These notes follow one small designed protein, a binder of 87 residues, through a series of sequence changes against a single target. The target is spermidine synthase from Roseibium sp. TrichSKD4, an enzyme that makes the polyamine spermidine; the chain used here may be only one domain of it.

Target sequence: MVDDHGFNGYTIMDDSDWEIQRHMEAIRAATGRVLKTGLGFGCFVRACLQKPEVDHIDVVEIDRAIIDHFGAEFASNDRVTIHHADAFKFRLDGRQWDMAWHDIYCDGNDGLQSLHGELLIRYRDHVKQQGAWQFPRWAARLWTRCYGEHLVGSPRPSRTSCVE

Starting binder sequence: MSEKEEQMEIFIELYKKKLKLVKLMKKVFEKIVDSGDFESDSEDDKLFEKLQKESDEIYDELFELFQKMKEDGVDVDEVKKVVNKLR

A model of the two together, with the target as the first chain:
């Protein structure tokens, strides 16, 4: 556990405001071609589609049941492509995005920060900016929780941004 | 009243204030998302940014107070019990 003796472990502080804040910052940062790893309930995609400056959203989701249930509302939307694929194996080739938001679902899994860090590394040369759920660099330093080497090479986040 | 008891009372008051801010942040967030108006000049976006700043300030106050309470020997398990009752 971090040296704050439980504060950063979500046992004392409720991080709901932090997650809301980061979600809004990611939506506000979305522009042009957007990559979303993880579909979730579709909230990010739905919000981004209301922005005229978002040209297209590529969604990468490994779970067919999630795609079938939460992806259905996007099936006829020309600006959304849902790829049934593993984000760690999704073929990158010449793909380029203006913005990426990584949010692969893994409820209660201590390894989630590591996995999001690996995504940040994998996609770093294919995006103009990116961020990931739960693991901003400044938050890790604040609570002495290091997310390990998966943050190596990641762009430095600004103090007002949940990406880079 | 002991110093530890005073610290706990201040912590509870701040924590309740933060919970109220989070509820309001969620409502404003949902309103912005539903409207699709993500421009930073709207009244709802200004309110969201204000709430965000206030929540960050309370978070920092809670963090600093928690560290001092630990230094003064407050039992972390008691803080957890109190927080769980407030949620």
């Amino acid at each position: 556990m971090v040296d704050d003796h439980g504060f950063n472990g979500y046992t004392i502080m409720d991080d709901s405001d932090w997650e809301i804040q980061r979600h809004m910052e990611a939506i506000r940062a979305a522009t042009g071609r957007v990559l979303k790893t993880g579909l979730g309930f579709g909230c990010f995609v739905r919000a981004c589609l209301q922005k005229p400056e978002v040209d297209h959203i590529d969604v990468v989701e490994i779970d067919r049941a999630i795609i079938d249930h939460f992806g259905a509302e996007f099936a006829s939307n020309d600006r959304v492509t849902i790829h049934h694929a593993d984000a760690f194996k999704f073929r990158l080739d010449g793909r380029q995005w203006d913005m990426a938001w990584h949010d692969i679902y893994c409820d209660g899994n201590d390894g989630l920060q590591s996995l999001h860090g690996e995504l940040l590394i994998r996609y770093r040369d294919h995006v103009k900016q990116q961020g990931a759920w739960q693991f901003p660099r400044w938050a890790a330093r604040l609570w002495t929780r290091c997310y390990g080497e998966h943050l190596v090479g990641s762009p430095r986040p600004s103090r007002t941004s949940c990406v880079e | 009243m002991s110093e530890k008891e005073e610290q706990m009372e201040i912590f509870i008051e701040l924590y309740k204030k933060k919970l109220k801010l989070v509820k309001l942040m969620k409502k404003v967030f949902e309103k912005i998302v539903d409207s699709g108006d993500f421009e930073s000049d709207s009244e709802d976006d200004k309110l969201f940014e204000k709430l965000q700043k206030e929540s960050d300030e309370i978070y920092d106050e809670l963090f600093e107070l928690f560290q001092k309470m630990k230094e003064d020997g407050v039992d972390v398990d008691e803080v957890k019990k109190v927080v769980n009752k407030l949620r």

The site on the target has two parts. One is a loop running from H5 to D15, with Y10, T11, I12 and M13 near its middle. The other is helical: a helix carrying S16, D17, I20, Q21, H23, M24, I27 and R28, and a second helix contributing A47 and Q50, with K51 just beyond. The surface is mixed. I12, M13, I20, M24, I27 and A47 are greasy, D14, D15 and D17 are acidic, and R28 and K51 are basic.

The starting binder meets this surface with three helices. On helix 1, F11 and Y15 cover I12 and M13, K18 pairs with D17, and F29 sits among I20, H23, M24 and I27. On helix 2, D45 and E49 pair with R28, F48 packs against I20, Q21 and M24, and S55 hydrogen-bonds to D17. D56, also on helix 2, places a negative charge near the negative D17. Helix 3 adds V79, K80 and V83 against I12, and the terminal R87 hydrogen-bonds to the backbone of I12.

Both the structures and the verdicts below are computed, not measured: a structure prediction model scores each interface, and that score decides whether a change counts as helpful. Each design is compared with the parent, meaning the best design so far.

The first design combines K18Y, M25L and Q67E. The predicted effect is strongly negative, and the parent stays as it is. In the parent, K18 on helix 1 packs on the target's M13 and forms a salt bridge with D17, M25 on the same helix also packs on D17, and Q67 on helix 2 has no steady contact. The model finds no reliable placement for the new version, so its contacts cannot be read. A plausible contributor is the loss of a positive charge opposite D17, since tyrosine cannot form that salt bridge, but the three replacements are not separated.

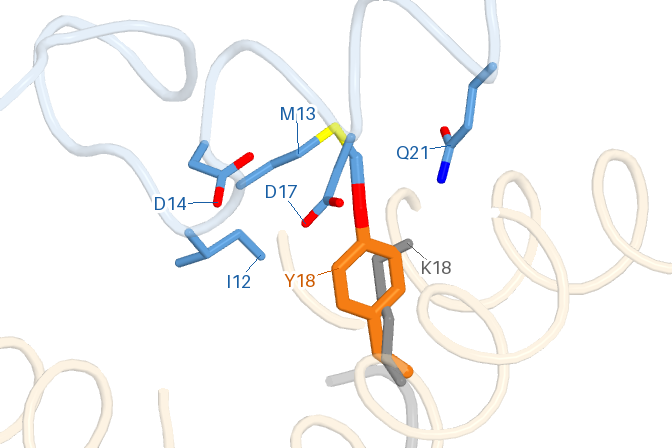
Close-up of K18Y on the binder, with the old side chain in gray, the new one in orange and the target's I12, M13, D14, D17 and Q21 in blue. In every panel, a dashed line is a polar contact in that particular model; the text counts only contacts that most of the models share.

Next comes V33I alone, near the end of helix 1. It is expected to reduce affinity, so valine stays. V33 makes a hydrogen bond from its own backbone to the target's Q50. Isoleucine keeps that bond and adds packing on A47, while elsewhere E49 gains a salt bridge with R156 and Y59 a hydrogen bond to N8. Every listed change is a gain, so the contacts do not explain the verdict.

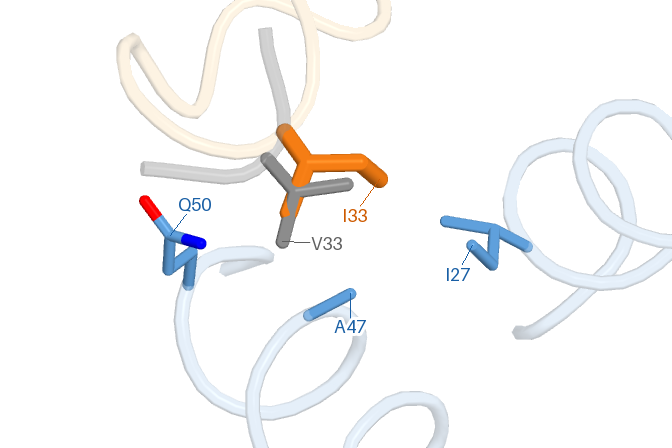
Close-up of V33I on the binder, with the target's I27, A47 and Q50.

The same replacement returns in company: V33I, F66L, D77K and K80Q. This time the predicted effect is positive, and all four replacements are carried into the new parent. I33 now packs on I27 and A47 and keeps its backbone bond to Q50. On helix 2, L66 holds the same greasy contacts with F7 and I12 that F66 had. On helix 3, K77 packs on Y10, where D77 touched nothing steadily, and Q80 packs on Y10 and I12 and hydrogen-bonds to the backbone of T11. K18 also gains a hydrogen bond to the backbone of D14. The broader contact with the loop may be what helps, though no single replacement can claim the credit.

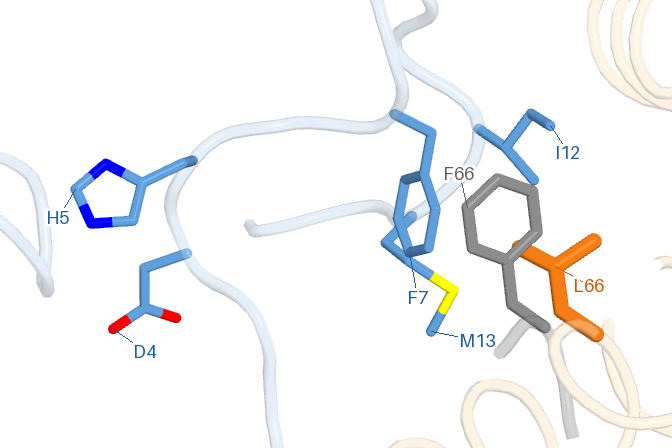
Close-up of F66L on the binder, with the target's D4, H5, F7, I12 and M13.

From this parent, the next design makes F29I, S55A, L62V and F63L together. It is expected to reduce affinity sharply, and none is kept. F29 fills the space between I20, H23, M24 and I27; S55 hydrogen-bonds to D17 and packs on it; L62 packs on M13, and F63 on M1 and M13. No dependable pose emerges for the variant. All four new side chains are smaller than the old ones, and alanine cannot make the side-chain hydrogen bond of S55, so lost packing and a lost polar contact are both reasonable suspects.

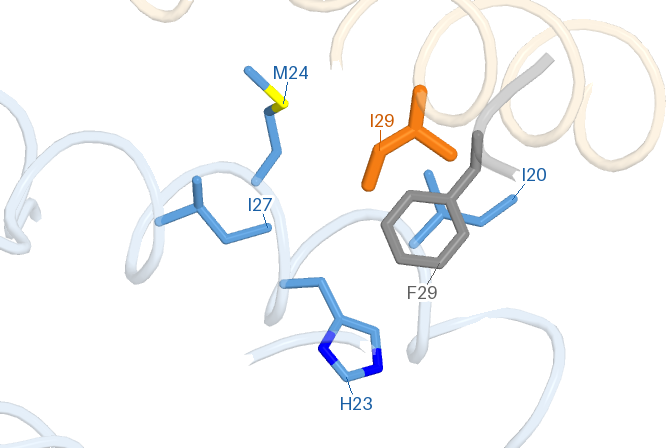
Close-up of F29I on the binder, with the target's I20, H23, M24 and I27.

V22K, E49W, Y59L and K70Y form the following design. Again the predicted effect is strongly negative, and the parent is unchanged. V22 on helix 1 packs on S16 and D17. On helix 2, Y59 packs on M13 and K70 on F7, while E49 has no steady contact in this parent. The modelled complex is too uncertain to show what the new residues do. Lysine at 22 might have been expected to suit the acidic D17, but the group gives no support for that idea and does not isolate it either.

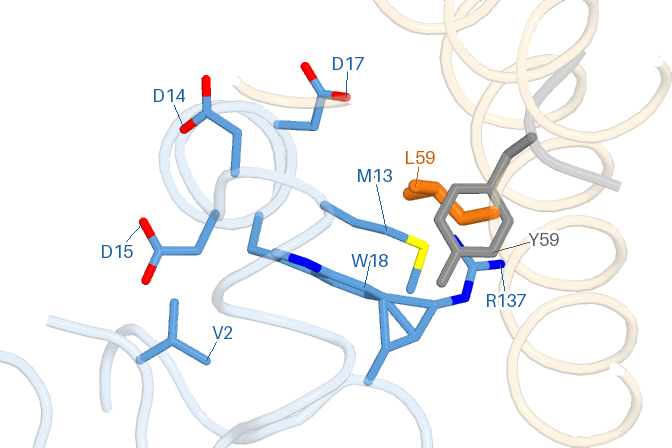
Close-up of Y59L on the binder, with the target's V2, M13, D14, D15, D17, W18 and R137.

F63E is then tried by itself on helix 2. Its predicted effect is neutral, and F63 remains in the parent. The phenylalanine packs on M1 and M13; the glutamate gives that up for a hydrogen bond to H5, and K77 loses its packing on Y10. One kind of contact seems to stand in for another, which suggests that this position tolerates a polar residue.

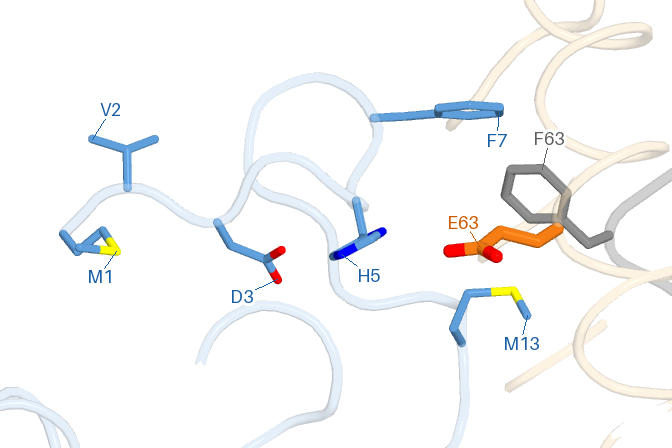
Close-up of F63E on the binder, with the target's M1, V2, D3, H5, F7 and M13.

Another single replacement, V22L, lengthens a greasy side chain on helix 1. It is expected to reduce affinity, so V22 is retained. Leucine packs on the same S16 and D17 as valine does. What disappears is the salt bridge between the binder's K18 and the target's D14. The larger side chain may disturb that pairing, though the contacts show only that the two changes occur together.

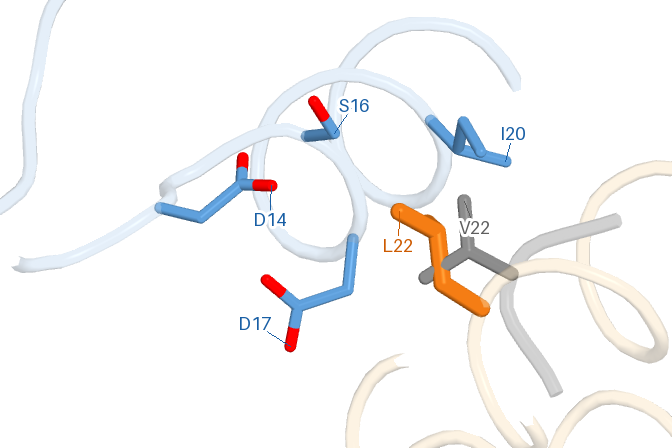
Close-up of V22L on the binder, with the target's D14, S16, D17 and I20.

Now D34G, D60N and R87P are combined. The predicted effect is strongly negative, and all three are dropped. D34, late in helix 1, makes only slight contact with Q50, and D60 on helix 2 has no steady contact before or after. R87, at the binder's end, hydrogen-bonds to the backbone of T11 and I12, and P87 makes no steady contact at all. V22 also loses S16, and K77 loses Y10. Proline's side chain cannot hydrogen-bond, so the loss at 87 is a likely part of the damage, but glycine within a helix could contribute too.

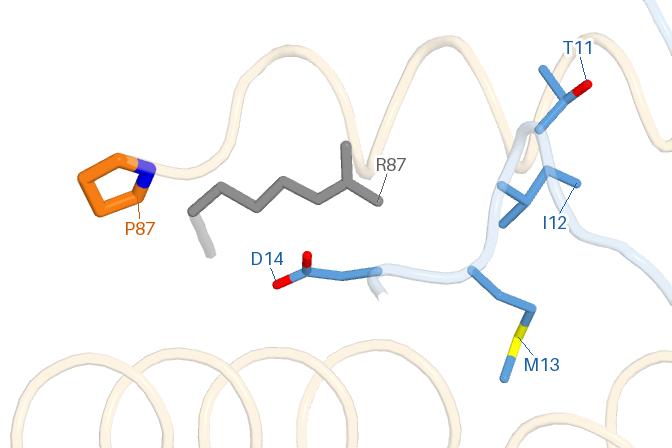
Close-up of R87P on the binder, with the target's T11, I12, M13 and D14.

The next design carries K26R, D34S, D45Y and D56W. It is expected to weaken binding greatly, and the parent stands. K26 grazes I20 and D34 grazes Q50, both from helix 1. On helix 2, D45 forms a salt bridge with R28, while D56 lies near D17 with the same charge. Replacing D56 removes that repulsion, yet the variant has no trustworthy pose. Tyrosine at 45 cannot keep the salt bridge, and the bulk of tryptophan at 56 may be hard to fit; the group does not show which matters more.

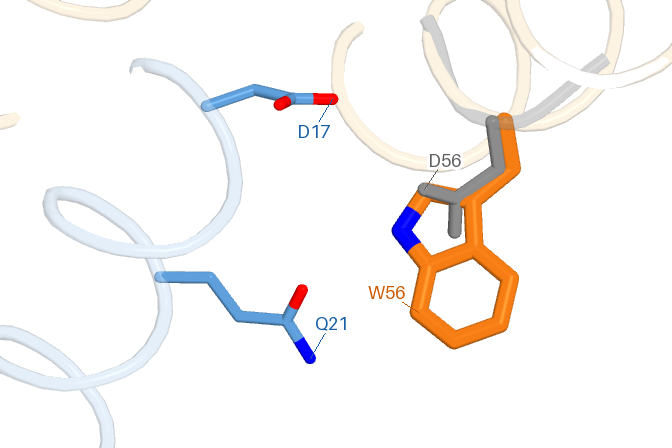
Close-up of D56W on the binder, the variant laid onto the earlier design's pose, with the target's D17 and Q21.

Y15M, K26Q, E49D and F63E come next. The predicted effect is negative, and none is carried forward. Some contacts improve: Q26 packs on I20, and D49 forms a salt bridge with R28. Others fade: M15 loses the side-chain hydrogen bond that Y15 makes to the backbone of I12, E63 only grazes H5 and M13, K18 loses its salt bridge with D14, and K77 and Q80 both let go of Y10. Since F63E alone is neutral, the harm probably lies with the other replacements or with the combination, and methionine's inability to replace tyrosine's hydrogen bond is one candidate.

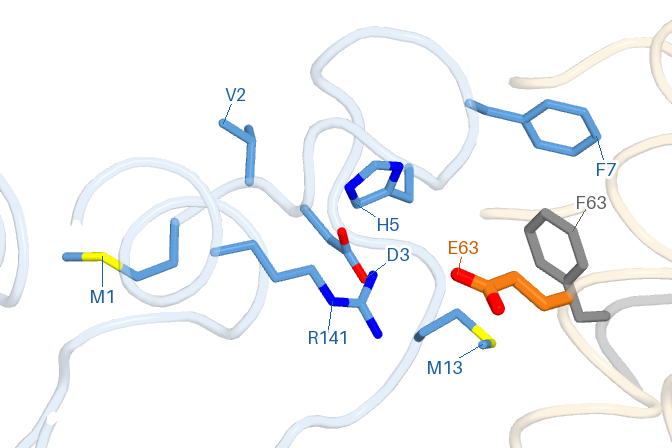
Close-up of F63E on the binder, in the design that also carries Y15M, K26Q and E49D, with the target's M1, V2, D3, H5, F7, M13 and R141.

F29L, S55L and D56E are now made together. The predicted effect is strongly negative, and the parent is unchanged. F29 again gives up its aromatic ring among I20, H23, M24 and I27, S55 gives up its hydrogen bond to D17, and D56E keeps a negative charge near that same aspartate. The pose is unreliable, so the new contacts are unknown. Leucine at 55 cannot hydrogen-bond through its side chain, which makes it a poor match for D17 on chemical grounds.

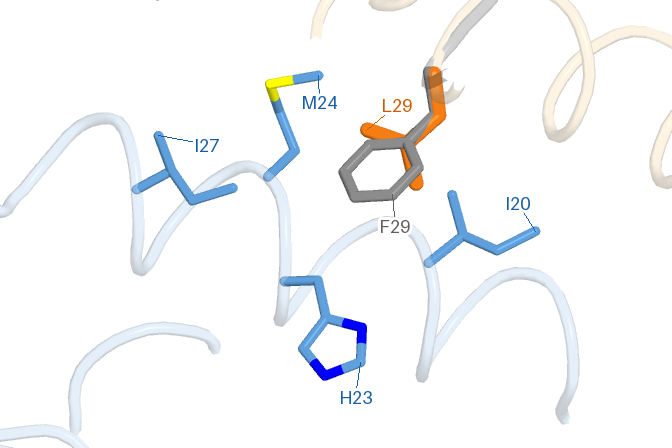
Close-up of F29L on the binder, the variant laid onto the earlier design's pose, with the target's I20, H23, M24 and I27.

G36T changes one residue in the loop after helix 1. It is expected to reduce affinity severely, and G36 stays. The glycine sits lightly against Q50. With threonine the model no longer places the binder with confidence. As this is the only change, the loss belongs to it; the added side chain may not fit the loop or the space beside Q50.

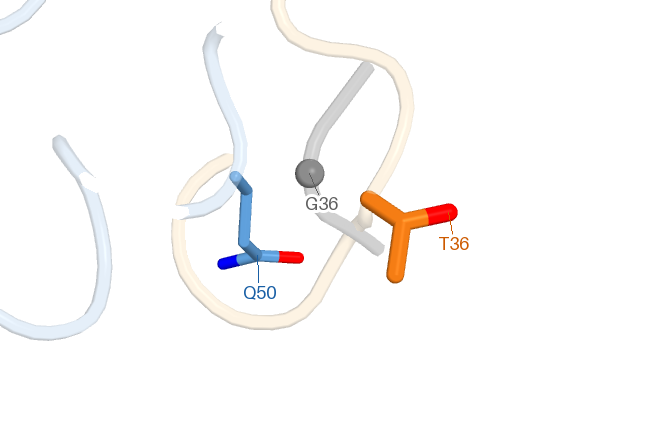
Close-up of G36T on the binder, the variant laid onto the earlier design's pose, with the target's Q50.

D45N is also a single replacement, at the start of helix 2. The predicted effect is positive, and N45 joins the parent. D45 pairs with R28 through a salt bridge; N45, close in size but uncharged, keeps R28 as a partner through a hydrogen bond. Evidently a full negative charge is not required here, although the contacts alone do not show why the neutral partner is preferred.

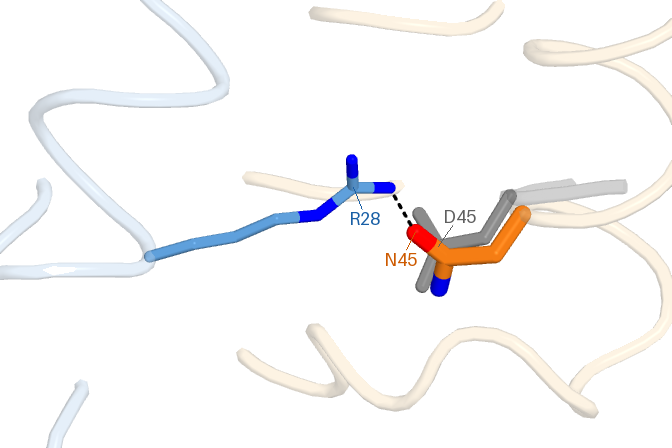
Close-up of D45N on the binder, with the target's R28.

The next design joins Q52G, D56S and F63E, all on helix 2. It is expected to enhance affinity, and all three enter the parent. Q52 packs on Q21, and G52 only grazes it. S56 rests lightly by D17 without the like charge of D56. E63 has slight contact with H5 and M13 in place of F63's packing on M13. L66 loses M13, while E49 regains a salt bridge with R28. Relief of the repulsion at D17 is a sensible explanation, but the three replacements share the credit.

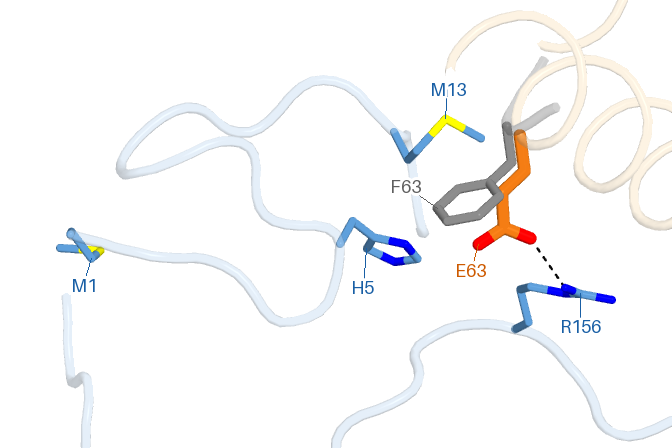
Close-up of F63E on the binder, in the design that also carries Q52G and D56S, with the target's M1, H5, M13 and R156.

K18Y reappears with D41S and K70F. The predicted effect is strongly negative, and the parent is kept. Here the pose can be read. K18 forms salt bridges with D14 and D17 and a hydrogen bond to the backbone of D14; Y18 keeps only D17, by a hydrogen bond and packing. S41 touches nothing, and F70 brushes F7 and I12. M25, F38 and L66 gain packing on I20, M24 and M13 respectively, yet F11 loses I12 and Y15 loses its bond to the backbone of I12. The loss of positive charge between two aspartates fits the result, without being proved by it.

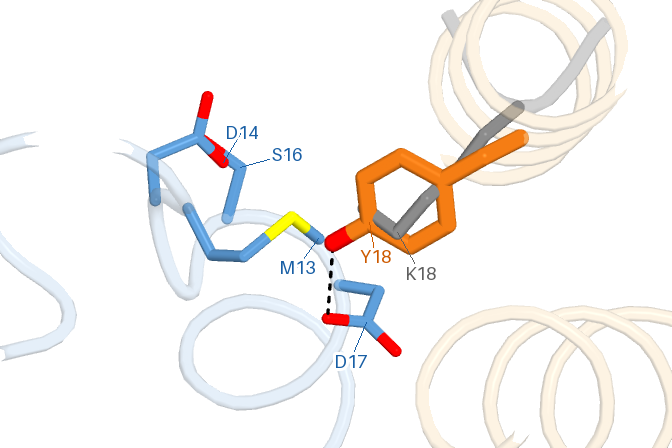
Close-up of K18Y on the binder, in the design that also carries D41S and K70F, with the target's M13, D14, S16 and D17.

S40K, alone in the loop between helices 1 and 2, has a neutral predicted effect, so S40 remains. Serine has no steady contact. Lysine reaches E25 in a salt bridge but also lies against R28, a like charge, and K77 loses Y10. The attraction and the repulsion may roughly cancel.

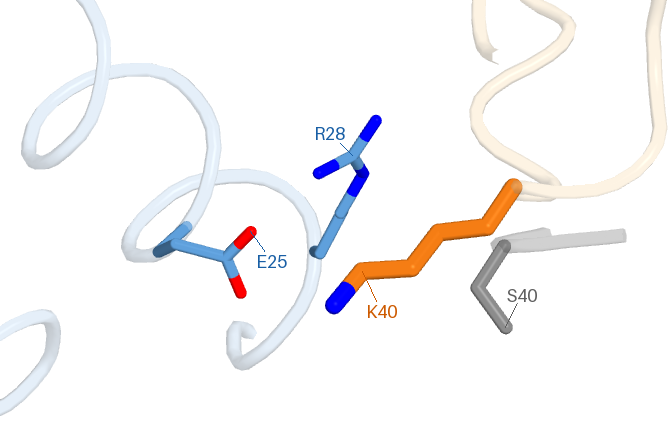
Close-up of S40K on the binder, with the target's E25 and R28.

K18L, I33V and K77R are combined in the following design. It is expected to reduce affinity strongly, and none is adopted. L18 barely meets D17 and loses every polar contact of K18. V33 keeps both the packing on A47 and the backbone bond to Q50, so little visibly changes there. R77 loses Y10. F38, Y59 and R87 gain contacts with M24, the backbone of M13 and D14, but F11 and Y15 lose I12, and Q80 loses Y10. An uncharged side chain at 18 is again a likely weakness, though it is not tested alone.

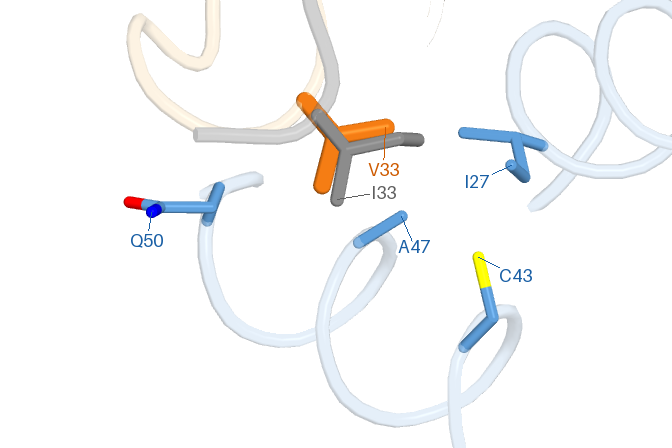
Close-up of I33V on the binder, with the target's I27, C43, A47 and Q50.

The best design overall is therefore the parent carrying V33I, F66L, D77K, K80Q, D45N, Q52G, D56S and F63E. Its predicted improvement over the starting binder is large, and its modelled interface is confident.

Final binder sequence: MSEKEEQMEIFIELYKKKLKLVKLMKKVFEKIIDSGDFESDSEDNKLFEKLGKESSEIYDELEELLQKMKEDGVDVKEVQKVVNKLR

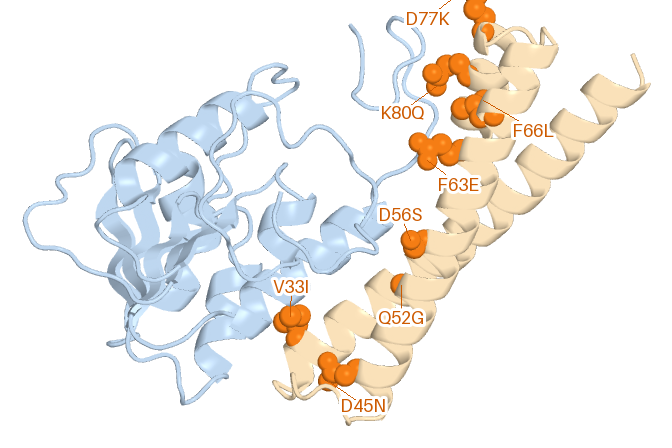
The whole final complex, with the target in pale blue, the binder in pale orange and the side chains that differ from the start shown as orange spheres.

What does this target want from a binder? The predictions favor a positive side chain at 18, where lysine answers D14 and D17; both tyrosine and leucine appear only in losing groups. They favor keeping the aromatic F29 among I20, H23, M24 and I27, and the small, polar S55 beside D17, although their replacements were never tested singly. V22 is better left as valine than lengthened to leucine, and G36 should stay glycine, two lessons that rest on single replacements.

Opposite R28, a polar partner suits position 45, and asparagine is preferred to aspartate. Near D17, position 56 seems better without a negative charge, but the failed group with tryptophan warns against simply adding bulk. Around the loop, Y15, Q80 and R87 offer side-chain hydrogen bonds to the backbone of T11 or I12, while F11, V79 and V83 cover I12 with greasy surface. These contacts look worth preserving.

Some positions remain open. Glutamate at 63 is neutral alone and appears in both a better and a worse group, so its value depends on its surroundings. Isoleucine at 33 is unfavorable alone in the starting binder, yet part of a favorable group. The predictions therefore favor protecting the charged, aromatic and tight-fitting positions first, and testing the rest one at a time in the current parent.